# Designing a minibinder against the small subunit of exodeoxyribonuclease 7

The target is the small subunit of exodeoxyribonuclease 7, a nuclease that degrades single-stranded DNA, from the Bacteroidota/Chlorobiota group.

Target sequence: MAKTKEQPSLEDQLRRLEDIARMLDAGDQPLDAQLKAFEEGMKLAADCRSYLTNAELTIERLTGDVRPEA

The site is mostly helical, with leucines, alanines, a phenylalanine and a methionine among charged and polar residues, and it takes in a short loop. The binder is a 92-residue miniprotein.

Starting design: SEEKFKEVEELIEIIRKKAEILEKNPFFLDFVYIARLLLRGARKLAGFYPTDEVYDFLLDKLSTLLAKIDVVLERFRRVMAREKKAKKENNN

The predicted pose of the binder on its target:
Amino acid sequence: MAKTKEQPSLEDQLRRLEDIARMLDAGDQPLDAQLKAFEEGMKLAADCRSYLTNAELTIERLTGDVRPEA
Amino acid sequence: SEEKFKEVEELIEIIRKKAEILEKNPFFLDFVYIARLLLRGARKLAGFYPTDEVYDFLLDKLSTLLAKIDVVLERFRRVMAREKKAKKENNN
């Protein structure tokens, strides 16, 4: 079934990264393909924003560093 | 070149050590896993294609990864410092 492609979940990002890692481990692709795959892996690391946002929210709860709102 | 290869290896080792610091907090485990997979991939690329072109590419990308890790580490250090101070004040 077709998935909505508006925003990948963390699981989807990790699965793609694991596929990239397997491709790089095998080393049987042309150099250009391997460089593009590594760059995609870098983008996946940068796009783990939801993961970092959740970590920041957890930190705010632990510290009580939440500003009151009107 | 050997100089650029050494720079790549140094960046990989710096990133690995900083990821070990983040691993102590379970909130960062997925990020640490991502970083470790990228480091493994970087070593494979440098091994299969030991050329200055690949080394320059890796130096650029690994420097970007290190900058992101440093931001995360600074936030982590702030949280730990706040918790340590709060615990000292309530240690009775």

All structures and binding effects here come from computation, not experiment. Each variant is built on, and compared with, the best design so far, called the working design. Mutations always refer to the binder.

## 1. p.Leu37Lys and p.Phe48Arg

The variant with p.Leu37Lys and p.Phe48Arg, both in helix 2, is a keeper, predicted to bind far better than the start.

The starting design has no reliable docked position. Now Lys37 rests on target Leu17, while Arg48 lies against target Gly27 and hydrogen-bonds to the backbone of target Leu24 and Asp25. Arginine can donate to backbone carbonyls, as phenylalanine cannot, which may help fix the binder in place. This variant cannot divide the credit between the mutations.

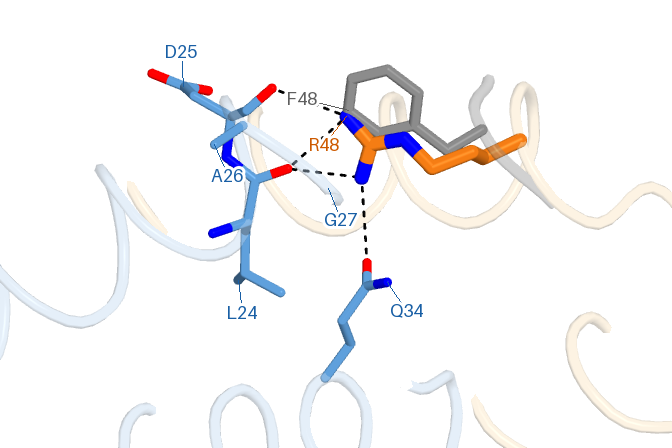
The p.Phe48Arg mutation, old side chain in gray and new in orange, with target Leu24, Asp25, Gly27 and Gln34 in blue. Throughout, dashed lines are the polar contacts of just the one model drawn; the discussion ignores those that don't recur across predictions.

## 2. p.Arg75Ile

The p.Arg75Ile form of the binder is predicted to grip the target more tightly, and becomes the working design.

In helix 3, Arg75 forms a salt bridge with target Glu56. Isoleucine gives that up but lies across target Leu52, Thr53 and Glu56. Binder Phe31 and Ile34 also gain contacts with target Ala45 and Leu44, respectively. Nonpolar packing is probably worth more here than the charge pair.

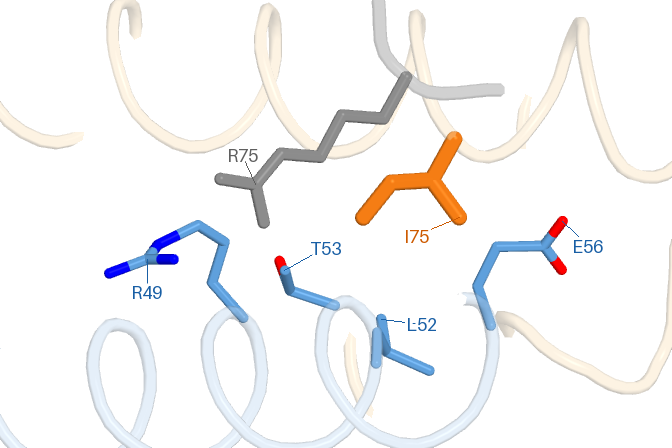
The p.Arg75Ile mutation with target Leu52, Thr53 and Glu56.

## 3. p.Tyr33Arg and p.Tyr49His

Applied to the working design, p.Tyr33Arg with p.Tyr49His strongly disfavors predicted binding, so both tyrosines stay.

Tyr33, in helix 2, covers target Leu17 and Glu18 and hydrogen-bonds to the latter; arginine offers only a salt bridge to Glu18. Tyr49, in the loop after helix 2, touches target Leu31 and hydrogen-bonds to target Gln34; histidine keeps only Leu31. A bond that binder Arg48 has been making to Gln34 also disappears. Either mutation, or both, could be responsible.

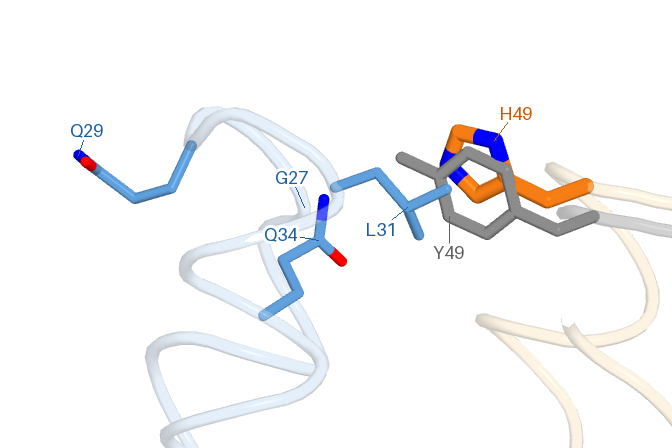
The p.Tyr49His mutation with target Leu31 and Gln34.

## 4. p.Phe27Leu and p.Phe28Met

The variant with p.Phe27Leu and p.Phe28Met is dropped, as it is expected to bind worse.

Both helix 2 phenylalanines touch target Leu52. Met28 retains that contact, but Leu27 reaches only target Ala55. Binder Ile75 also leaves Leu52, and binder Phe31 and Ile34 lose contacts. Removing the rings may loosen the whole nonpolar cluster, though neither mutation can be singled out.

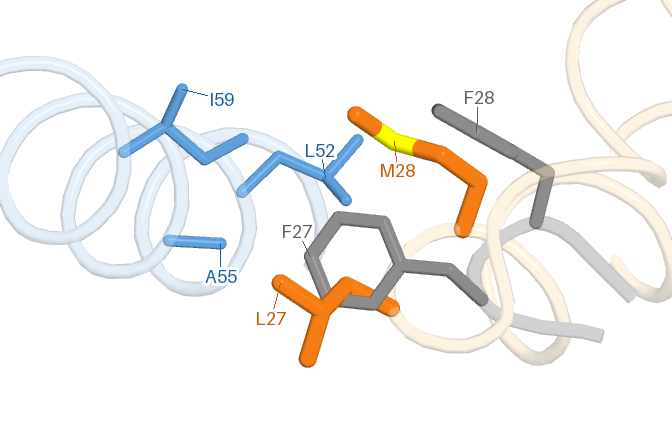
The p.Phe27Leu and p.Phe28Met mutations with target Leu52 and Ala55.

## 5. p.Arg48Lys

The p.Arg48Lys form is predicted to grip far less tightly and is discarded.

Arg48 hydrogen-bonds to the backbone of target Leu24 and Asp25 and to target Gln34. Lysine makes none of these bonds and only grazes target Ala26 and Gly27. Since the charge is unchanged, what probably matters is the reach and geometry of arginine's flat guanidinium group, which can serve several acceptors at once.

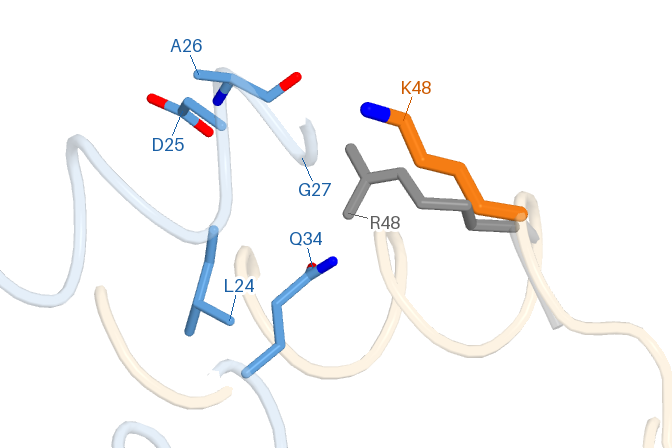
The p.Arg48Lys mutation with target Leu24, Asp25, Ala26, Gly27 and Gln34.

## 6. p.Arg48Glu

In the working design, p.Arg48Glu heavily disfavors modelled binding, and arginine remains.

Glutamate loses the same hydrogen bonds and just brushes target Gly27. A carboxylate cannot donate to backbone carbonyls, so this supports the idea that the position needs well-placed donors. More distant packing suffers too, including that of binder Ile75 on target Leu52.

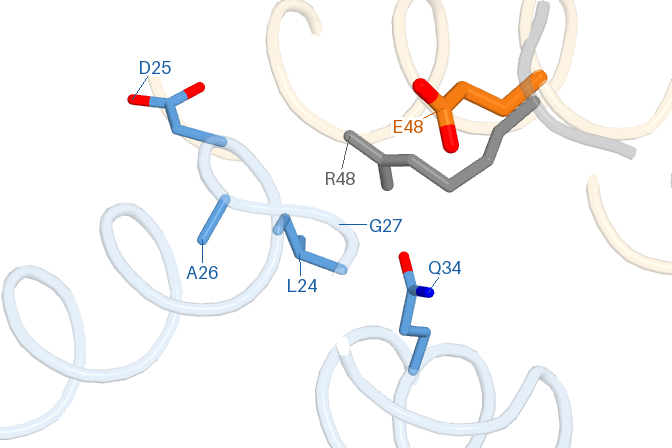
The p.Arg48Glu mutation with target Leu24, Asp25, Gly27 and Gln34.

## 7. p.Phe31Gly

The p.Phe31Gly variant is dropped, with far worse predicted binding.

From helix 2, Phe31 spans target Ala45, Cys48 and Leu52. Glycine has no lasting contact, and binder Ile34, Phe57 and Ile75 each lose a partner. The likely cause is a gap in the interface, perhaps compounded by glycine's tendency to destabilize helices.

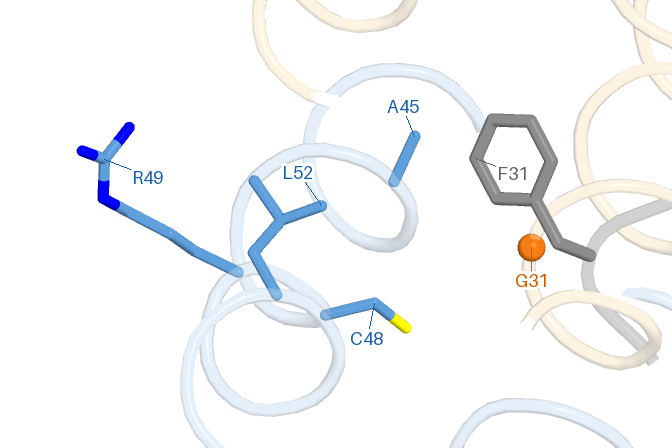
The p.Phe31Gly mutation with target Ala45, Cys48 and Leu52.

## 8. p.Lys68Asp

The p.Lys68Asp form is computed to grip more tightly and is carried forward.

Lys68, in helix 3, touches target Ala46 but puts a positive charge near target Arg49. Aspartate forms a salt bridge with that arginine, and binder Arg78 gains contact with target Glu56. Turning repulsion into attraction is the likely source of the gain.

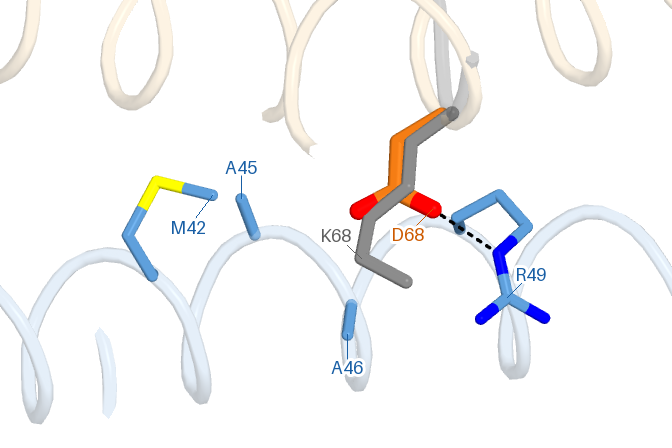
The p.Lys68Asp mutation with target Ala46 and Arg49.

## 9. p.Lys44Arg

Applied to the working design, p.Lys44Arg is predicted to be about binding-neutral and is not adopted.

Lys44, in helix 2, leans on target Asp25. Arginine adds a salt bridge and a backbone hydrogen bond to that residue. The new bonds bring no evident return, perhaps because water competes for them.

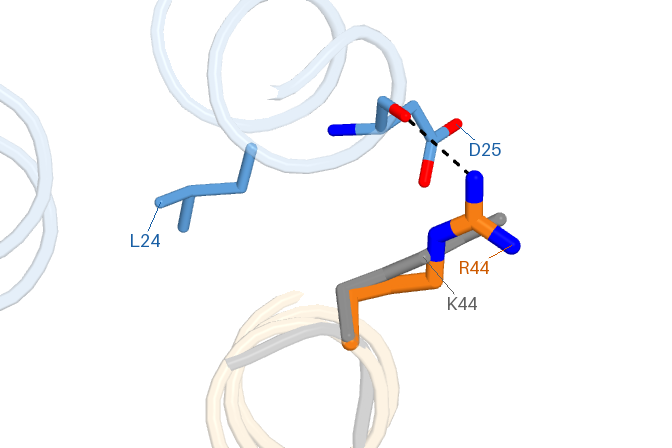
The p.Lys44Arg mutation with target Leu24 and Asp25.

## 10. p.Ile75Leu

The p.Ile75Leu variant shows no real gain or loss in predicted binding, so isoleucine stays.

Leucine covers the same target residues: Leu52, Thr53 and Glu56. Nearby, binder Arg78 loses its salt bridge to Glu56 and approaches the like-charged target Arg67, at little apparent cost. Position 75 seems to favor an aliphatic side chain, whatever its branching.

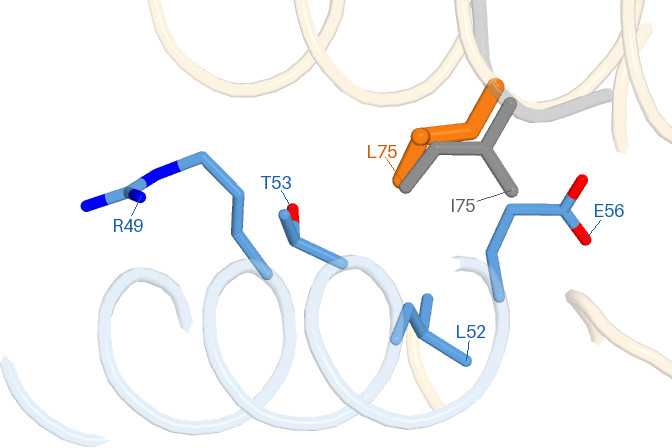
The p.Ile75Leu mutation with target Leu52, Thr53 and Glu56.

## 11. p.Asp30Glu

The p.Asp30Glu form is expected to grip about as tightly and is not retained.

Asp30, in helix 2, only skims target Leu10, Leu14 and Cys48. The longer glutamate settles against Leu10 and Cys48, but an acidic side chain probably has little to gain from these nonpolar neighbors.

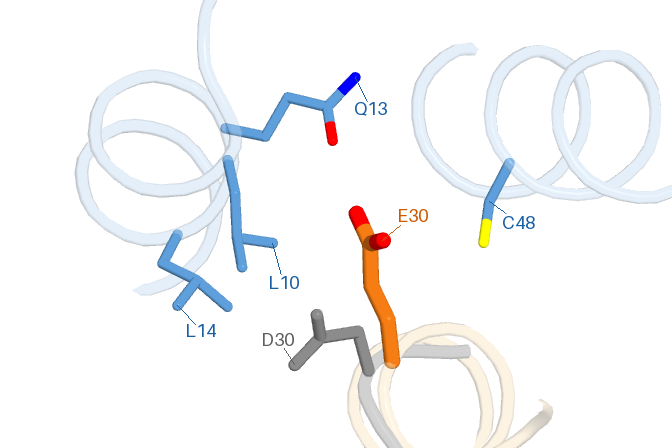
The p.Asp30Glu mutation with target Leu10, Leu14 and Cys48.

## 12. p.Leu38Ile

In the working design, p.Leu38Ile has little effect on predicted binding, and leucine remains.

Either isomer reaches from helix 2 to target Phe38, Gly41 and Met42, so this greasy patch appears to accept both shapes. Binder Arg78 again parts from target Glu56 without a clear penalty.

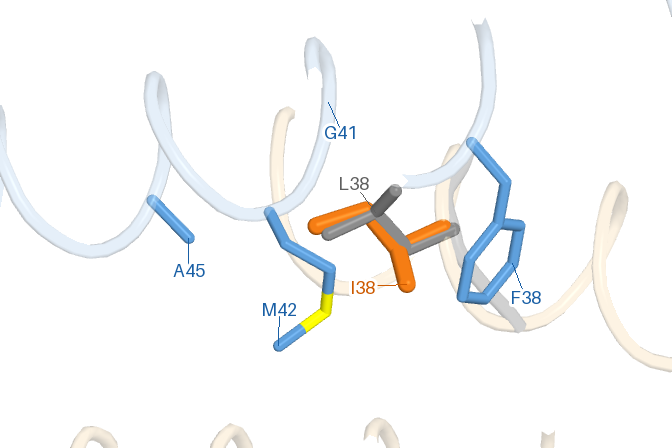
The p.Leu38Ile mutation with target Phe38, Gly41 and Met42.

## 13. p.Ala42Tyr and p.Tyr49Met

The variant with p.Ala42Tyr and p.Tyr49Met is dropped, as it is predicted to bind far worse.

In the working design, Ala42 of helix 2 sits against target Phe38, and loop residue Tyr49 engages target Leu31 and Gln34. The variant cannot be placed reliably on the target, so it has no contacts to interpret. Tyrosine may be too bulky at 42, methionine cannot supply a hydroxyl at 49, and either could matter.

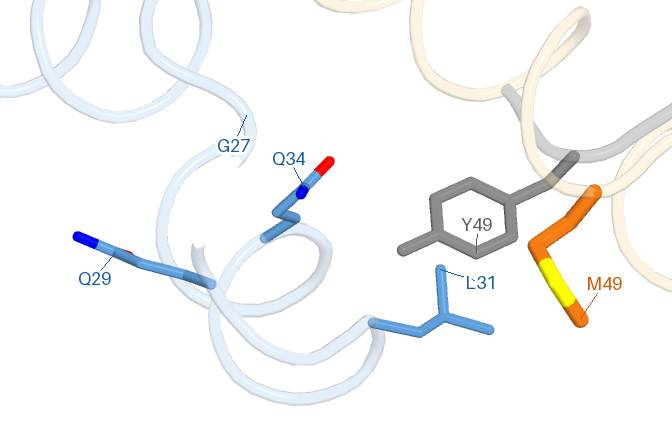
The p.Tyr49Met mutation with target Leu31 and Gln34.

## 14. p.Phe27Trp and p.Val71Asp

The form with p.Phe27Trp and p.Val71Asp is modelled to grip about as tightly, and neither mutation is kept.

Tryptophan trades Phe27's contact with target Leu52 for target Ala55, Glu56 and Ile59. In helix 3, Asp71 rests on target Arg49 as valine does, without forming a salt bridge. Both mutations may be neutral, or their effects may cancel.

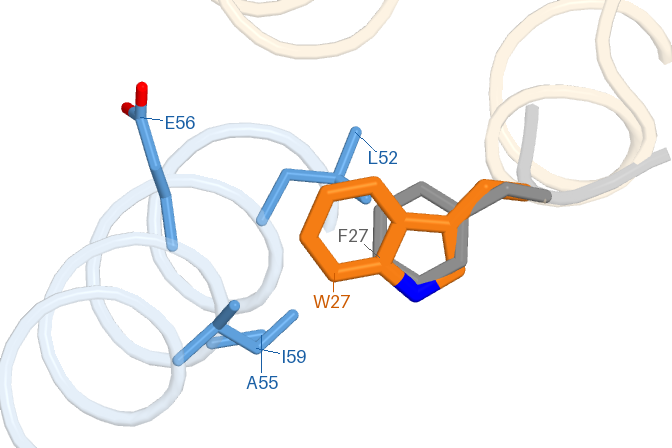
The p.Phe27Trp mutation with target Leu52, Ala55, Glu56 and Ile59.

## 15. p.Arg40Lys

Applied to the working design, p.Arg40Lys is roughly neutral for predicted binding and is set aside.

Arg40, in helix 2, lies against target Asp25 and forms a salt bridge with it. Lysine loses the packing but keeps the bridge. Here, unlike at position 48, either positive side chain seems to serve.

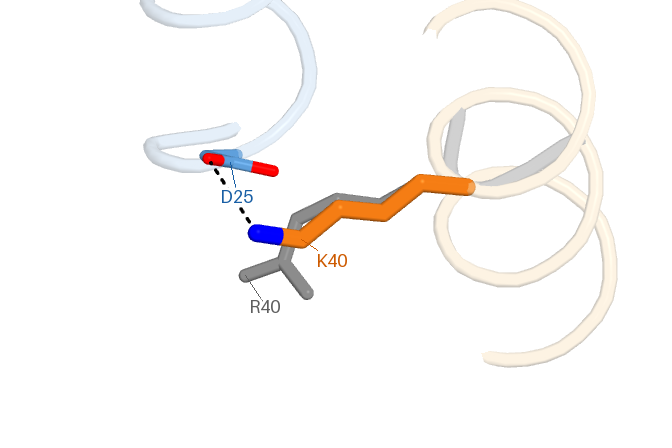
The p.Arg40Lys mutation with target Asp25.

## 16. p.Lys44His

The p.Lys44His variant neither gains nor loses much in computed binding, so lysine stays.

Histidine keeps lysine's contact with target Asp25 and adds a hydrogen bond to it. As with arginine, extra polar bonding from this position appears to count for little.

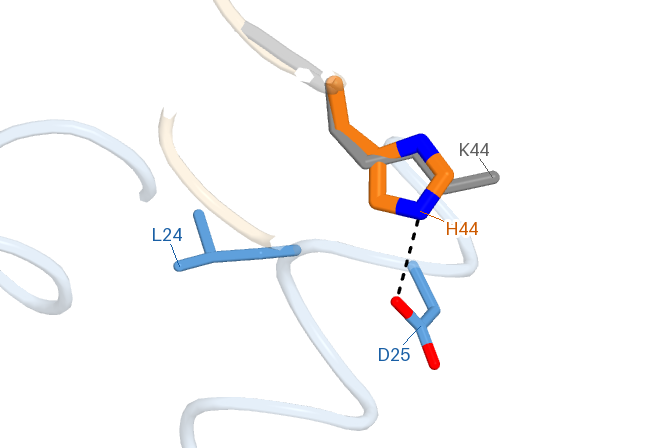
The p.Lys44His mutation with target Leu24 and Asp25.

## 17. p.Phe28Trp

The p.Phe28Trp form is predicted to grip less tightly and is discarded.

Both rings touch target Leu52, so the contacts do not explain the loss. Methionine here also belongs to a variant with weaker predicted binding, which tentatively suggests that phenylalanine's particular shape fits best.

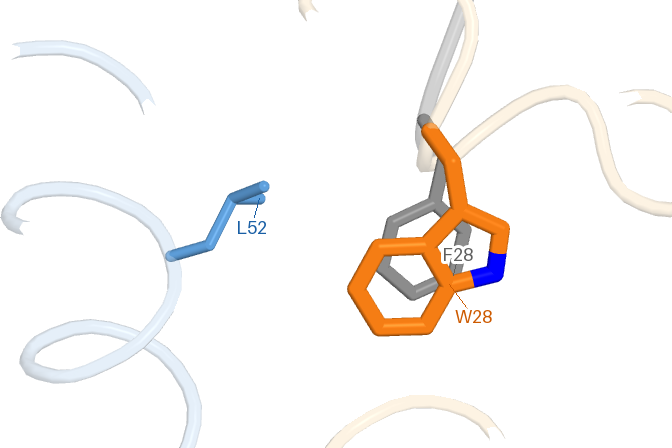
The p.Phe28Trp mutation with target Leu52.

## 18. p.Lys61Met

In the working design, p.Lys61Met is predicted to be close to binding-neutral and is not adopted.

Lys61, in helix 3, runs along target Phe38 and Met42 and forms a salt bridge with target Glu39. Methionine keeps the nonpolar contacts and loses Glu39, while binder Leu58 leaves Phe38. Lysine's hydrocarbon stem may matter as much as its charge.

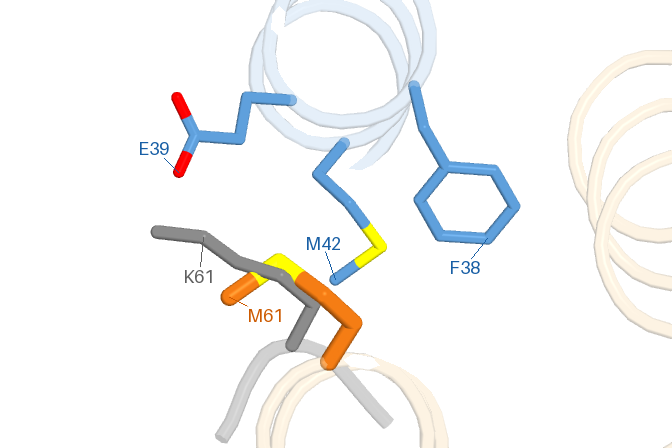
The p.Lys61Met mutation with target Phe38, Glu39 and Met42.

## 19. p.Phe57Ala

The p.Phe57Ala variant is predicted to bind about as well, and the working design is unchanged.

Phe57, in helix 3, covers target Leu35, Phe38 and Glu39, whereas alanine reaches only Leu35. Binder Leu45, Leu58 and Lys61 also lose contacts, while binder Asp68 gains target Ala46. The contacts do not explain why so much lost packing is tolerated.

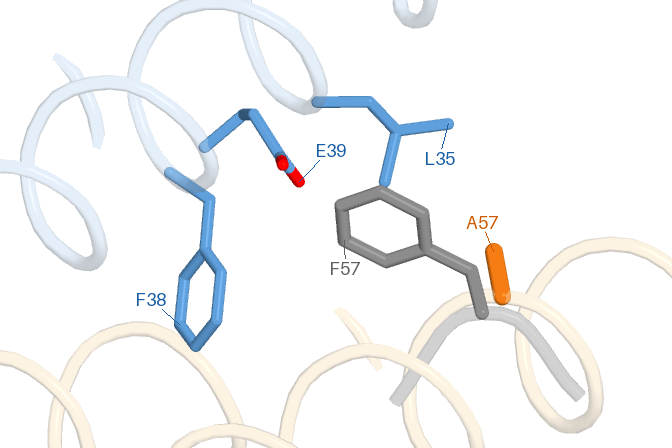
The p.Phe57Ala mutation with target Leu35, Phe38 and Glu39.

## What this target wants from a binder

The best design is variant 8, which carries p.Leu37Lys, p.Phe48Arg, p.Lys68Asp and p.Arg75Ile. It is predicted to bind far better than the start, through a confidently modelled interface.

Final design: SEEKFKEVEELIEIIRKKAEILEKNPFFLDFVYIARKLLRGARKLAGRYPTDEVYDFLLDKLSTLLADIDVVLEIFRRVMAREKKAKKENNN

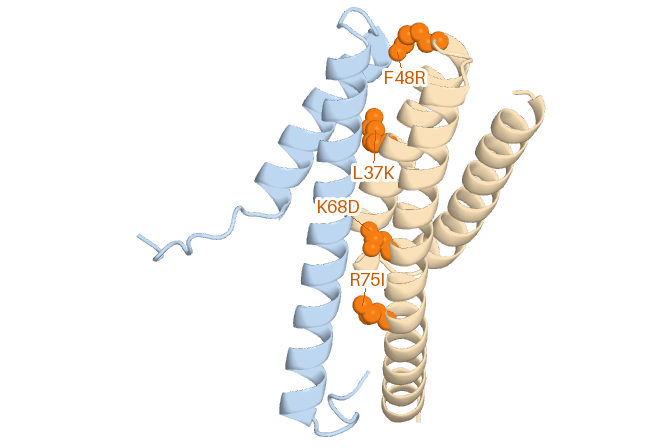
The whole final complex, with the target in pale blue, the binder in pale orange and the side chains that differ from the start as orange spheres.

The predictions favor arginine at binder position 48, hydrogen-bonding to target Gln34 and the backbone of target Leu24 and Asp25. They also favor a nonpolar cluster on the target surface from Ala45 to Leu52, with phenylalanines at binder positions 28 and 31 and isoleucine or leucine at 75. Aspartate is preferred at binder position 68, opposite target Arg49.

Binder Tyr33, Tyr49, Ala42, Phe27 and Lys37 are reasonable to retain, although each is tested only alongside another mutation. Binder positions 30, 38, 40, 44, 57 and 61 tolerate the substitutions tried, and added polar bonds from position 44 bring no predicted benefit.

The predictions argue against lysine or glutamate at binder position 48, glycine at 31, tryptophan at 28, arginine at 75, and a positive charge at 68 facing the target's arginine.